# Mutating a minibinder against a Gemmataceae DUF4177 protein

An arginine stands out from a strand of the target, offering a charged tip for salt bridges and a long stem for packing. It belongs to a DUF4177 domain-containing protein from Gemmataceae, paired here with a helical minibinder of 76 residues. Every structure and every effect on binding below is a computational prediction, not a measurement.

Target sequence: MRMFAAVAMSAAVWLVTPEGTASAQEKAAVKWEYAELSFRGAPARPAGKDKDGNEVPATEGTLAIHWTTGDEDLSVKGWDELAKKLKVELKKDSSAVSQKIQVLNGLGAAGWEVVDLQAPIAQPGGFGGPGGGAAARVLMTRMLFKRRVP

Starting binder: SERSRIFRAQLDRLRALLERAKREPQPEEYYEETEAFIQRMNDEVPEHLAGEFAKLVMEFDDLRFAALQRRRAAAQ

In silico complex, binder last:
């Protein structure tokens, strides 16, 4: 039902009736379960030298993904592996980024909703702002989910 | 450089924390404190040490997960 008249009330009228317009939803018997998805990694790097001339050895790309609920703890090294353990079907030839999104969509289909996201805010070397390109630091992204318990 | 020397000392300490956890079980607080230490190290990673740091962090993740699995199995 759309109550446009209630939405159109002036701010002054709203201030006069704050208790009458407060959420009246009954909160009885709602139970939540929580889960955390956390992941971090570093890109592969070729061998070379830094700007000061120091030798920098080659490194392999890394990824660690953890899914934790009240009932299970999963630790995997790829989004395709997590998808398999969560029984999320992935489209063929999906990129790692697409696989991650498909896993998140699968969690949503199972009733999980994101309630907090803590993504790293790296200080980019050349751009000076939050949300610039990630430094090659091993920073954890954490996503907290909730789902109604039947 | 001085920054690199300081960070190398932090890597040595992190490595020691991981070796201790490999030798004997540690309580969850140990892993929480080690994670906090890792987070502080992230602020100052020299480029030429970033690979070594990432490797140790991945080893830490493996150790912490194994500890969680043992704790869950024991609690049944």
């Amino acid at each position: 039902m759309r109550m446009f008249a209630a939405v159109a009330m002036s701010a002054a009228v709203w201030l006069v009736t704050p208790e009458g317009t407060a959420s009246a939803q009954e909160k009885a018997a709602v139970k939540w379960e929580y889960a955390e998805l956390s992941f971090r990694g570093a890109p592969a790097r070729p061998a070379g030298k830094d700007k000061d001339g120091n030798e920098v050895p080659a490194t392999e790309g890394t990824l660690a993904i953890h899914w934790t609920t009240g009932d299970e703890d999963l630790s995997v090294k790829g989004w395709d592996e997590l998808a398999k353990k969560l029984k999320v079907e992935l489209k063929k030839d999906s990129s790692a980024v697409s696989q991650k999104i498909q896993v998140l969509n699968g969690l949503g289909a199972a009733g999980w909703e994101v309630v907090d996201l803590q993504a790293p805010i790296a200080q980019p070397g050349g751009f000076g702002g939050p949300g610039g390109g990630a430094a090659a630091r091993v920073l954890m992204t954490r996503m907290l989910f909730k789902r109604r318990v039947p | 450089s001085e920054r690199s020397r300081i960070f190398r000392a932090q890597l040595d300490r992190l490595r020691a924390l991981l070796e201790r956890a490999k030798r004997e079980p540690q309580p969850e607080e140990y892993y929480e404190e080690t994670e906090a230490f890792i987070q502080r190290m992230n602020d100052e990673v020299p480029e030429h040490l970033a690979g070594e740091f990432a490797k140790l962090v991945m080893e830490f993740d493996d150790l912490r997960f194994a500890a969680l699995q043992r704790r869950r199995a024991a609690a049944q």

At the start, target Arg40 forms salt bridges with binder Glu35, on helix 2, and Asp61, on helix 3. Binder Asn42, Phe53 and Val57 gather around target Val138, while the far end of helix 3 reaches target Asp73. Each mutant is made from the incumbent, the best binder so far, and compared with it.

## Valine 57 to tryptophan and methionine 58 to serine

This mutant is predicted to bind worse than the incumbent. Binder Val57 rests against target Arg40 and Val138, and Met58 against target Arg40 and Thr62. The mutant has no reliable placement on the target. Tryptophan may crowd a space suited to valine, and serine gives up most of methionine's reach, but the effects cannot be separated.

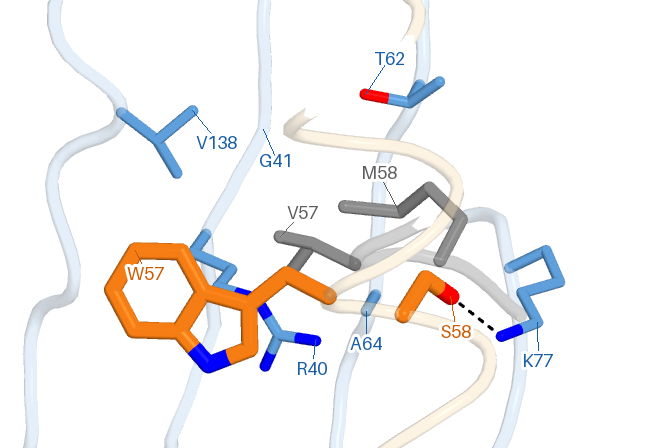
Valine 57 to tryptophan and methionine 58 to serine, with old side chains in gray, new ones in orange, and target residues including Arg40, Thr62 and Val138 in blue. These views use one predicted model apiece and draw its polar contacts as dashes; the text follows the consensus of the predictions, so the two can differ.

## Glutamine 39 to glutamate

Predicted binding is reduced with glutamate at 39. The original glutamine, on binder helix 2, only grazes target Leu139, and the mutant's arrangement is uncertain. A charge beside that leucine could be unfavorable, though so faint a contact explains little.

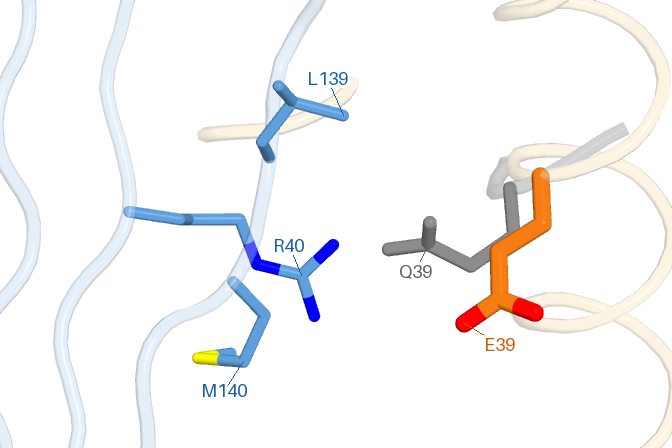
Glutamine 39 to glutamate, with target Arg40, Leu139 and Met140.

## Valine 45 to tyrosine and arginine 72 to glutamate

With this pair, predicted binding is far weaker. Binder Val45 lies in a loop with no consistent target contact, whereas binder Arg72, on helix 3, packs against target Asp73 and forms a salt bridge with it. No dependable model of the new complex emerges. Charge repulsion is a plausible cause, and the bulky tyrosine may add a cost of its own.

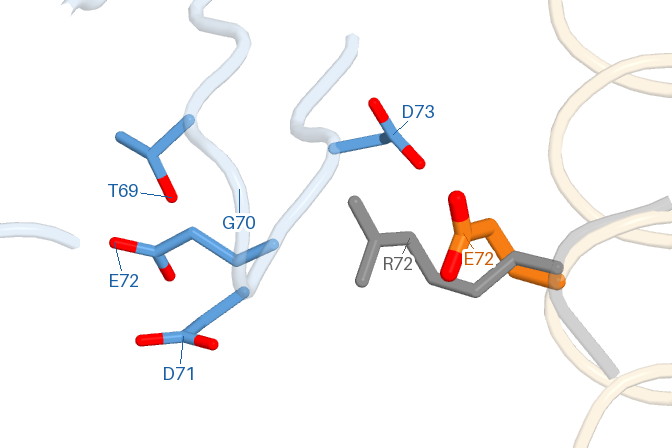
Arginine 72 to glutamate, overlaid on the incumbent's pose, with target Thr69 through Asp73.

## Methionine 58 to phenylalanine and phenylalanine 65 to tryptophan

Predicted binding is essentially unchanged, and the incumbent stays. Binder Phe58 keeps methionine's contacts with target Arg40 and Thr62 and adds Gly41, Leu63 and Ala64. Binder Trp65 retains target Leu74 and Ser75 but loses His66 and Asp73. Elsewhere, binder Asp43 gains a hydrogen bond to target Gln123. The gains and losses may cancel.

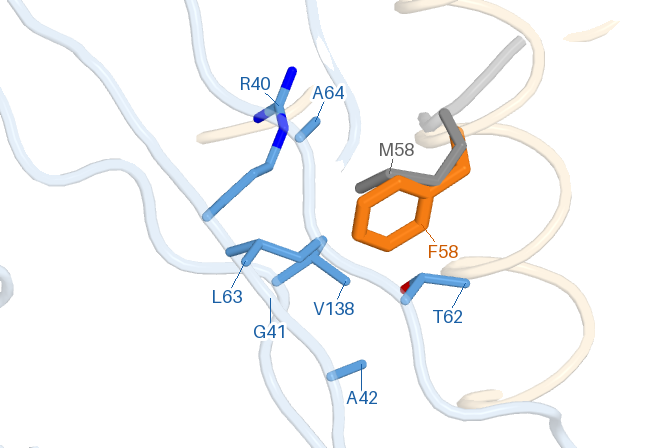
Methionine 58 to phenylalanine, with target residues including Arg40, Gly41, Thr62, Leu63 and Ala64.

## Glutamate 35 to leucine and methionine 58 to glutamine

The double mutant is predicted to bind far worse. Leucine cannot reproduce the salt bridge from binder Glu35 to target Arg40, and glutamine puts an amide where methionine lay against target Arg40 and Thr62. The new contacts are unresolved. Both mutations alter the arginine's surroundings, so either could contribute.

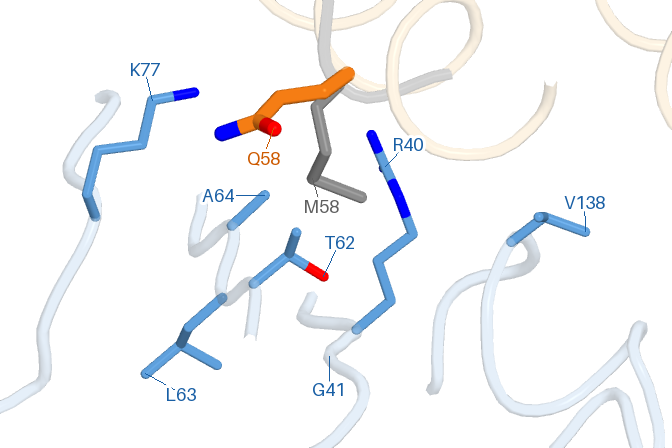
Methionine 58 to glutamine, with target residues including Arg40, Thr62 and Lys77.

## Glutamine 69 to arginine

Arginine at 69 leaves predicted binding about the same and is not kept. Gln69, on binder helix 3, just brushes target Asp73. The arginine packs against that aspartate without forming a salt bridge, which may be why the complementary charge brings no clear benefit.

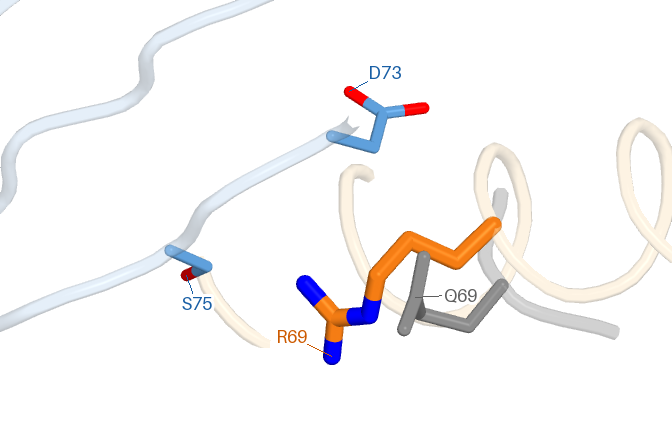
Glutamine 69 to arginine, with target Asp73 and Ser75.

## Methionine 58 to glutamate and aspartate 62 to arginine

Predicted binding is weaker for this combination. In the incumbent, Met58 lies against target Arg40 and Thr62, and Asp62, a helical turn along, forms a salt bridge with target Lys77. The mutant cannot be placed with confidence. Arginine at 62 would set a positive charge against the lysine, a likely penalty, but the pair does not reveal what glutamate does alone.

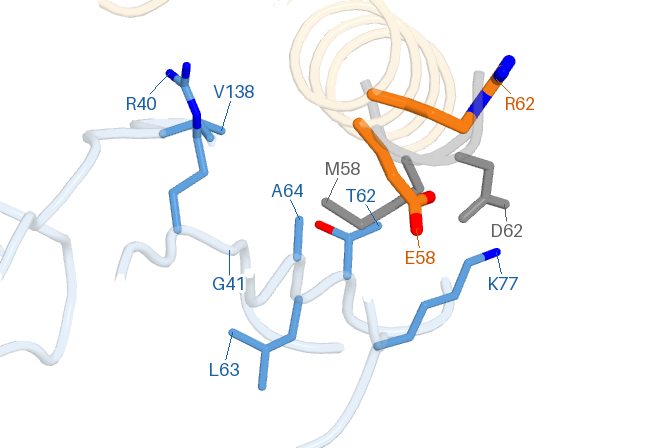
Methionine 58 to glutamate and aspartate 62 to arginine, with target residues including Arg40, Thr62 and Lys77.

## Arginine 72 to glutamate

On its own, this mutation greatly reduces predicted binding. It removes the binder arginine that pairs with target Asp73, and no trustworthy pose remains. Target Asp71, Glu72 and Asp73 form an acidic stretch that probably repels the glutamate. The charge reversal is therefore enough for a large loss without the tyrosine that accompanied it earlier.

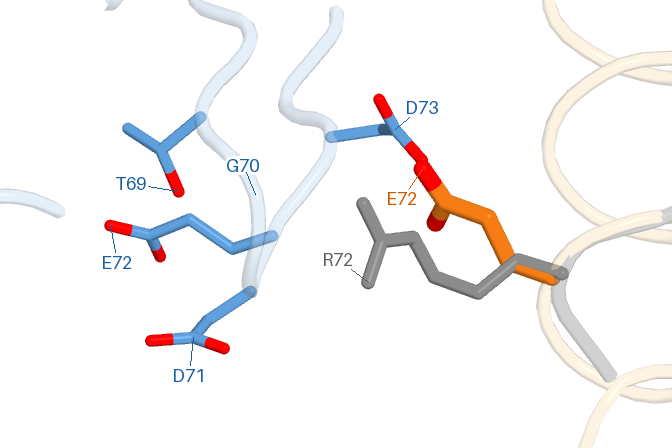
Arginine 72 to glutamate, superimposed on the incumbent's pose, with target residues including Asp71, Glu72 and Asp73.

## Aspartate 61 to isoleucine and phenylalanine 65 to methionine

This mutant is predicted to bind much worse. Binder Asp61 forms a salt bridge with target Arg40, and binder Phe65 spreads across target His66, Asp73, Leu74 and Ser75. The mutant's geometry is too uncertain to interpret. Losing a charge partner and a flat packing surface from helix 3 could both hurt, in unknown proportions.

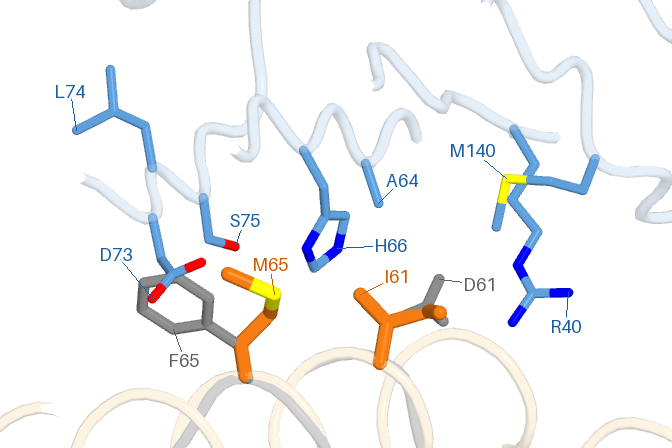
Aspartate 61 to isoleucine and phenylalanine 65 to methionine, overlaid on the incumbent's pose, with target residues including Arg40, His66 and Leu74.

## Leucine 68 to arginine

Predicted binding is improved, and the Arg68 mutant becomes the incumbent. Leu68, on binder helix 3, has no persistent target contact, while the arginine lightly touches target Asp73. Its neighbors also shift: binder Gln69 gains a hydrogen bond to that aspartate, and binder Arg72 loses its salt bridge to it. The benefit may come from the new hydrogen bond and from extra positive charge near the acidic stretch.

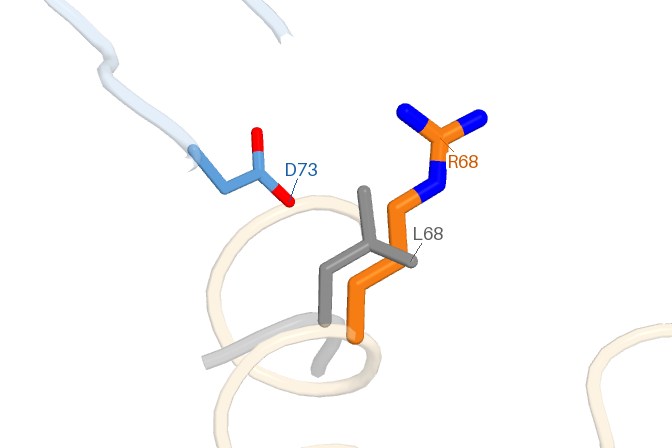
Leucine 68 to arginine, with target Asp73.

## Alanine 50 to glycine and arginine 72 to lysine

Together these make predicted binding far stronger, and both are carried forward. Early in binder helix 3, Ala50 skims target Ala134, and its glycine replacement skims target Ala136. At the other end, binder Arg72 hydrogen-bonds to the backbone of target Gly70, whereas the lysine makes slight contact with target Asp73. Glycine might let the helix settle differently while lysine preserves the charge, but these light contacts do not explain so large a gain, and neither mutation can be credited alone.

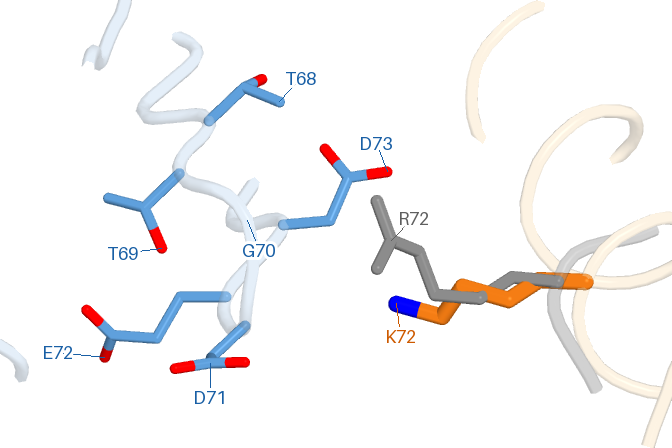
Arginine 72 to lysine, with target Thr68 through Asp73.

## Proline 46 to glutamine

The Gln46 mutant is predicted to bind worse. Neither residue at this binder loop position holds a steady contact with the target. Nearby, however, binder His48 loses its packing against target Val56, and binder Glu47 parts from target Asp50, shedding both packing and a like-charge encounter. Proline's rigidity may help position these neighbors at the start of helix 3.

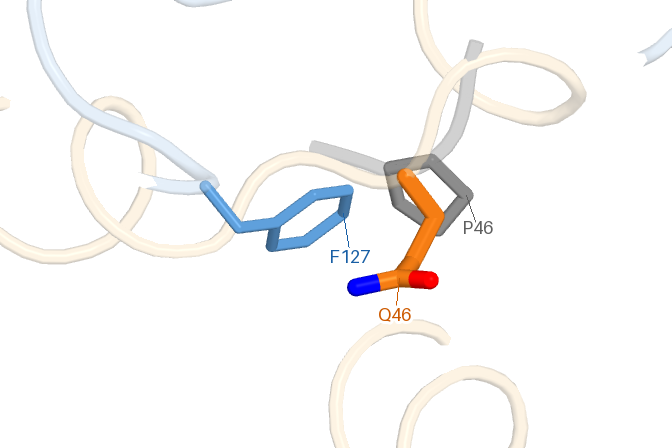
Proline 46 to glutamine, with target Phe127.

## Glutamine 69 to histidine

Histidine at 69 sharply reduces predicted binding. In the incumbent, Gln69 donates a hydrogen bond to target Asp73, while the mutant yields no convincing complex. Histidine can also donate hydrogen bonds, but its rigid ring may not match the reach and angle of the flexible amide.

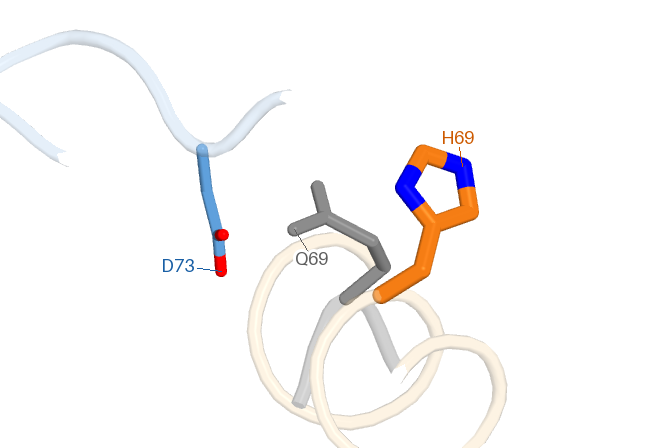
Glutamine 69 to histidine, with target Asp73.

## Methionine 58 to glutamate

This single mutant is predicted to bind better and takes over as the incumbent. Binder Met58 packs against target Arg40, Thr62, Leu63 and Ala64. Glutamate keeps only Thr62 from that set, but lies against target Lys77 and forms a salt bridge with it, apparently a worthwhile exchange. This casts suspicion on aspartate 62 to arginine in the earlier pair, although the rest of the binder has since changed.

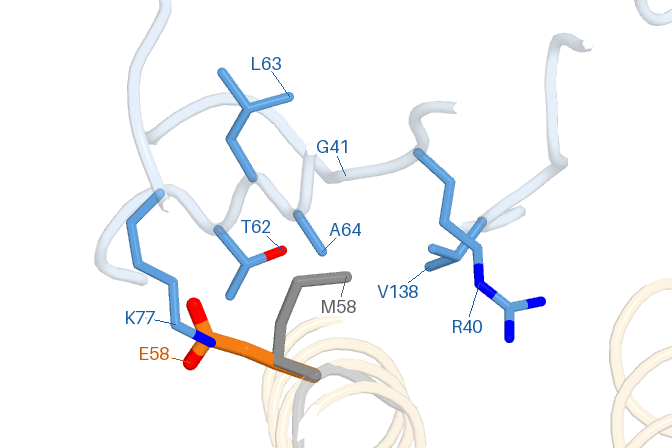
Methionine 58 to glutamate, with target residues including Arg40, Thr62 and Lys77.

## Aspartate 43 to glutamate and glutamine 69 to arginine

Predicted binding is much weaker with these two. Position 43, on binder helix 2, has no stable target contact with either acid. Binder Arg69 loses glutamine's hydrogen bond to target Asp73 and finds no lasting replacement, and new packing between binder Val45 and target Arg137 does not compensate. Arginine may have been tolerated earlier because Gln69 then had no hydrogen bond to lose, though a cost from Glu43 cannot be excluded.

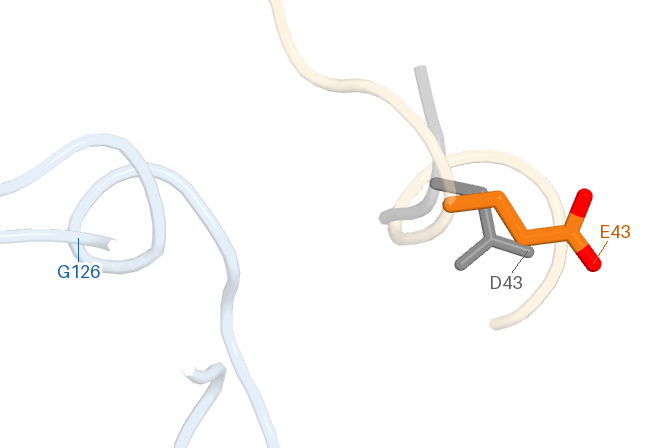
Aspartate 43 to glutamate, with target Gly126.

## Phenylalanine 53 to tryptophan and glutamate 58 to glycine

This mutant is predicted to bind far worse. Binder Phe53 packs against target Val138, which the larger tryptophan hardly touches. Glycine at 58 gives up the packing against target Thr62 and the salt bridge to target Lys77, and may also loosen helix 3. Binder Val45 loses contact with target Ala136 as well. Either mutation could account for much of the decline.

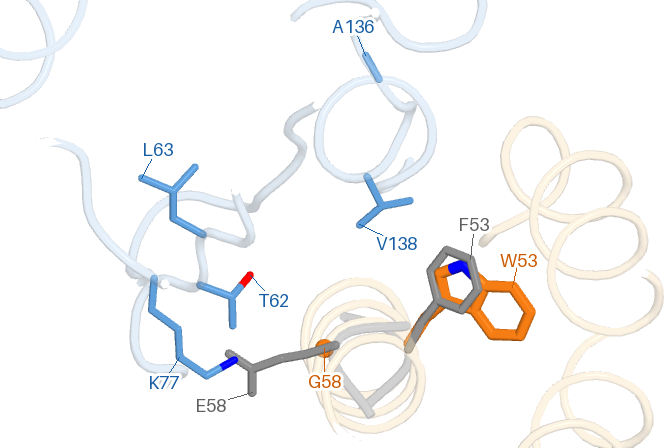
Phenylalanine 53 to tryptophan and glutamate 58 to glycine, with target Thr62, Leu63, Lys77, Ala136 and Val138.

## The best design and what the target favors

The best design of the series combines alanine 50 to glycine, methionine 58 to glutamate, leucine 68 to arginine and arginine 72 to lysine. It is predicted to bind far better than the start, with a confidently modelled interface.

Final binder: SERSRIFRAQLDRLRALLERAKREPQPEEYYEETEAFIQRMNDEVPEHLGGEFAKLVEEFDDLRFAARQRRKAAAQ

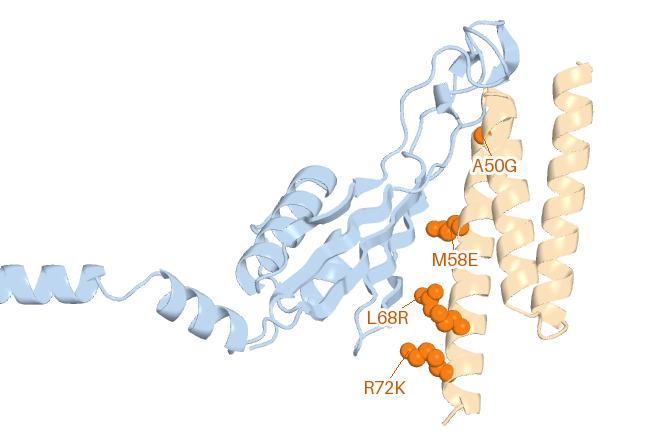
The whole final complex, with the target in pale blue, the binder in pale orange and side chains that differ from the start as orange spheres.

The predictions favor a binder whose charges complement the target's patch by patch. Acids at binder positions 35 and 61 pair with target Arg40, and those at 58 and 62 with target Lys77. Farther along helix 3 the preference reverses: in the final model, binder Arg68 and Lys72 form salt bridges with target Asp73, while binder Gln69 supplies a neutral hydrogen bond donor.

For packing, the models favor keeping binder Phe53 and Val57 against target Val138, whose backbone hydrogen-bonds with binder Asn42, and binder Phe65 across target His66 and Asp73 through Ser75. Proline suits the binder loop at 46, while glycine at 50 has support only alongside Lys72.

The predictions argue against an acid at binder position 72 and against replacing Gln69 once its hydrogen bond has formed. Glutamate at 39 also fares poorly. With less certainty, because the mutations come in pairs, they disfavor removing the acids that face target Arg40, placing a positive charge opposite target Lys77, shrinking binder position 58 to serine or glycine, and putting tryptophan beside target Val138.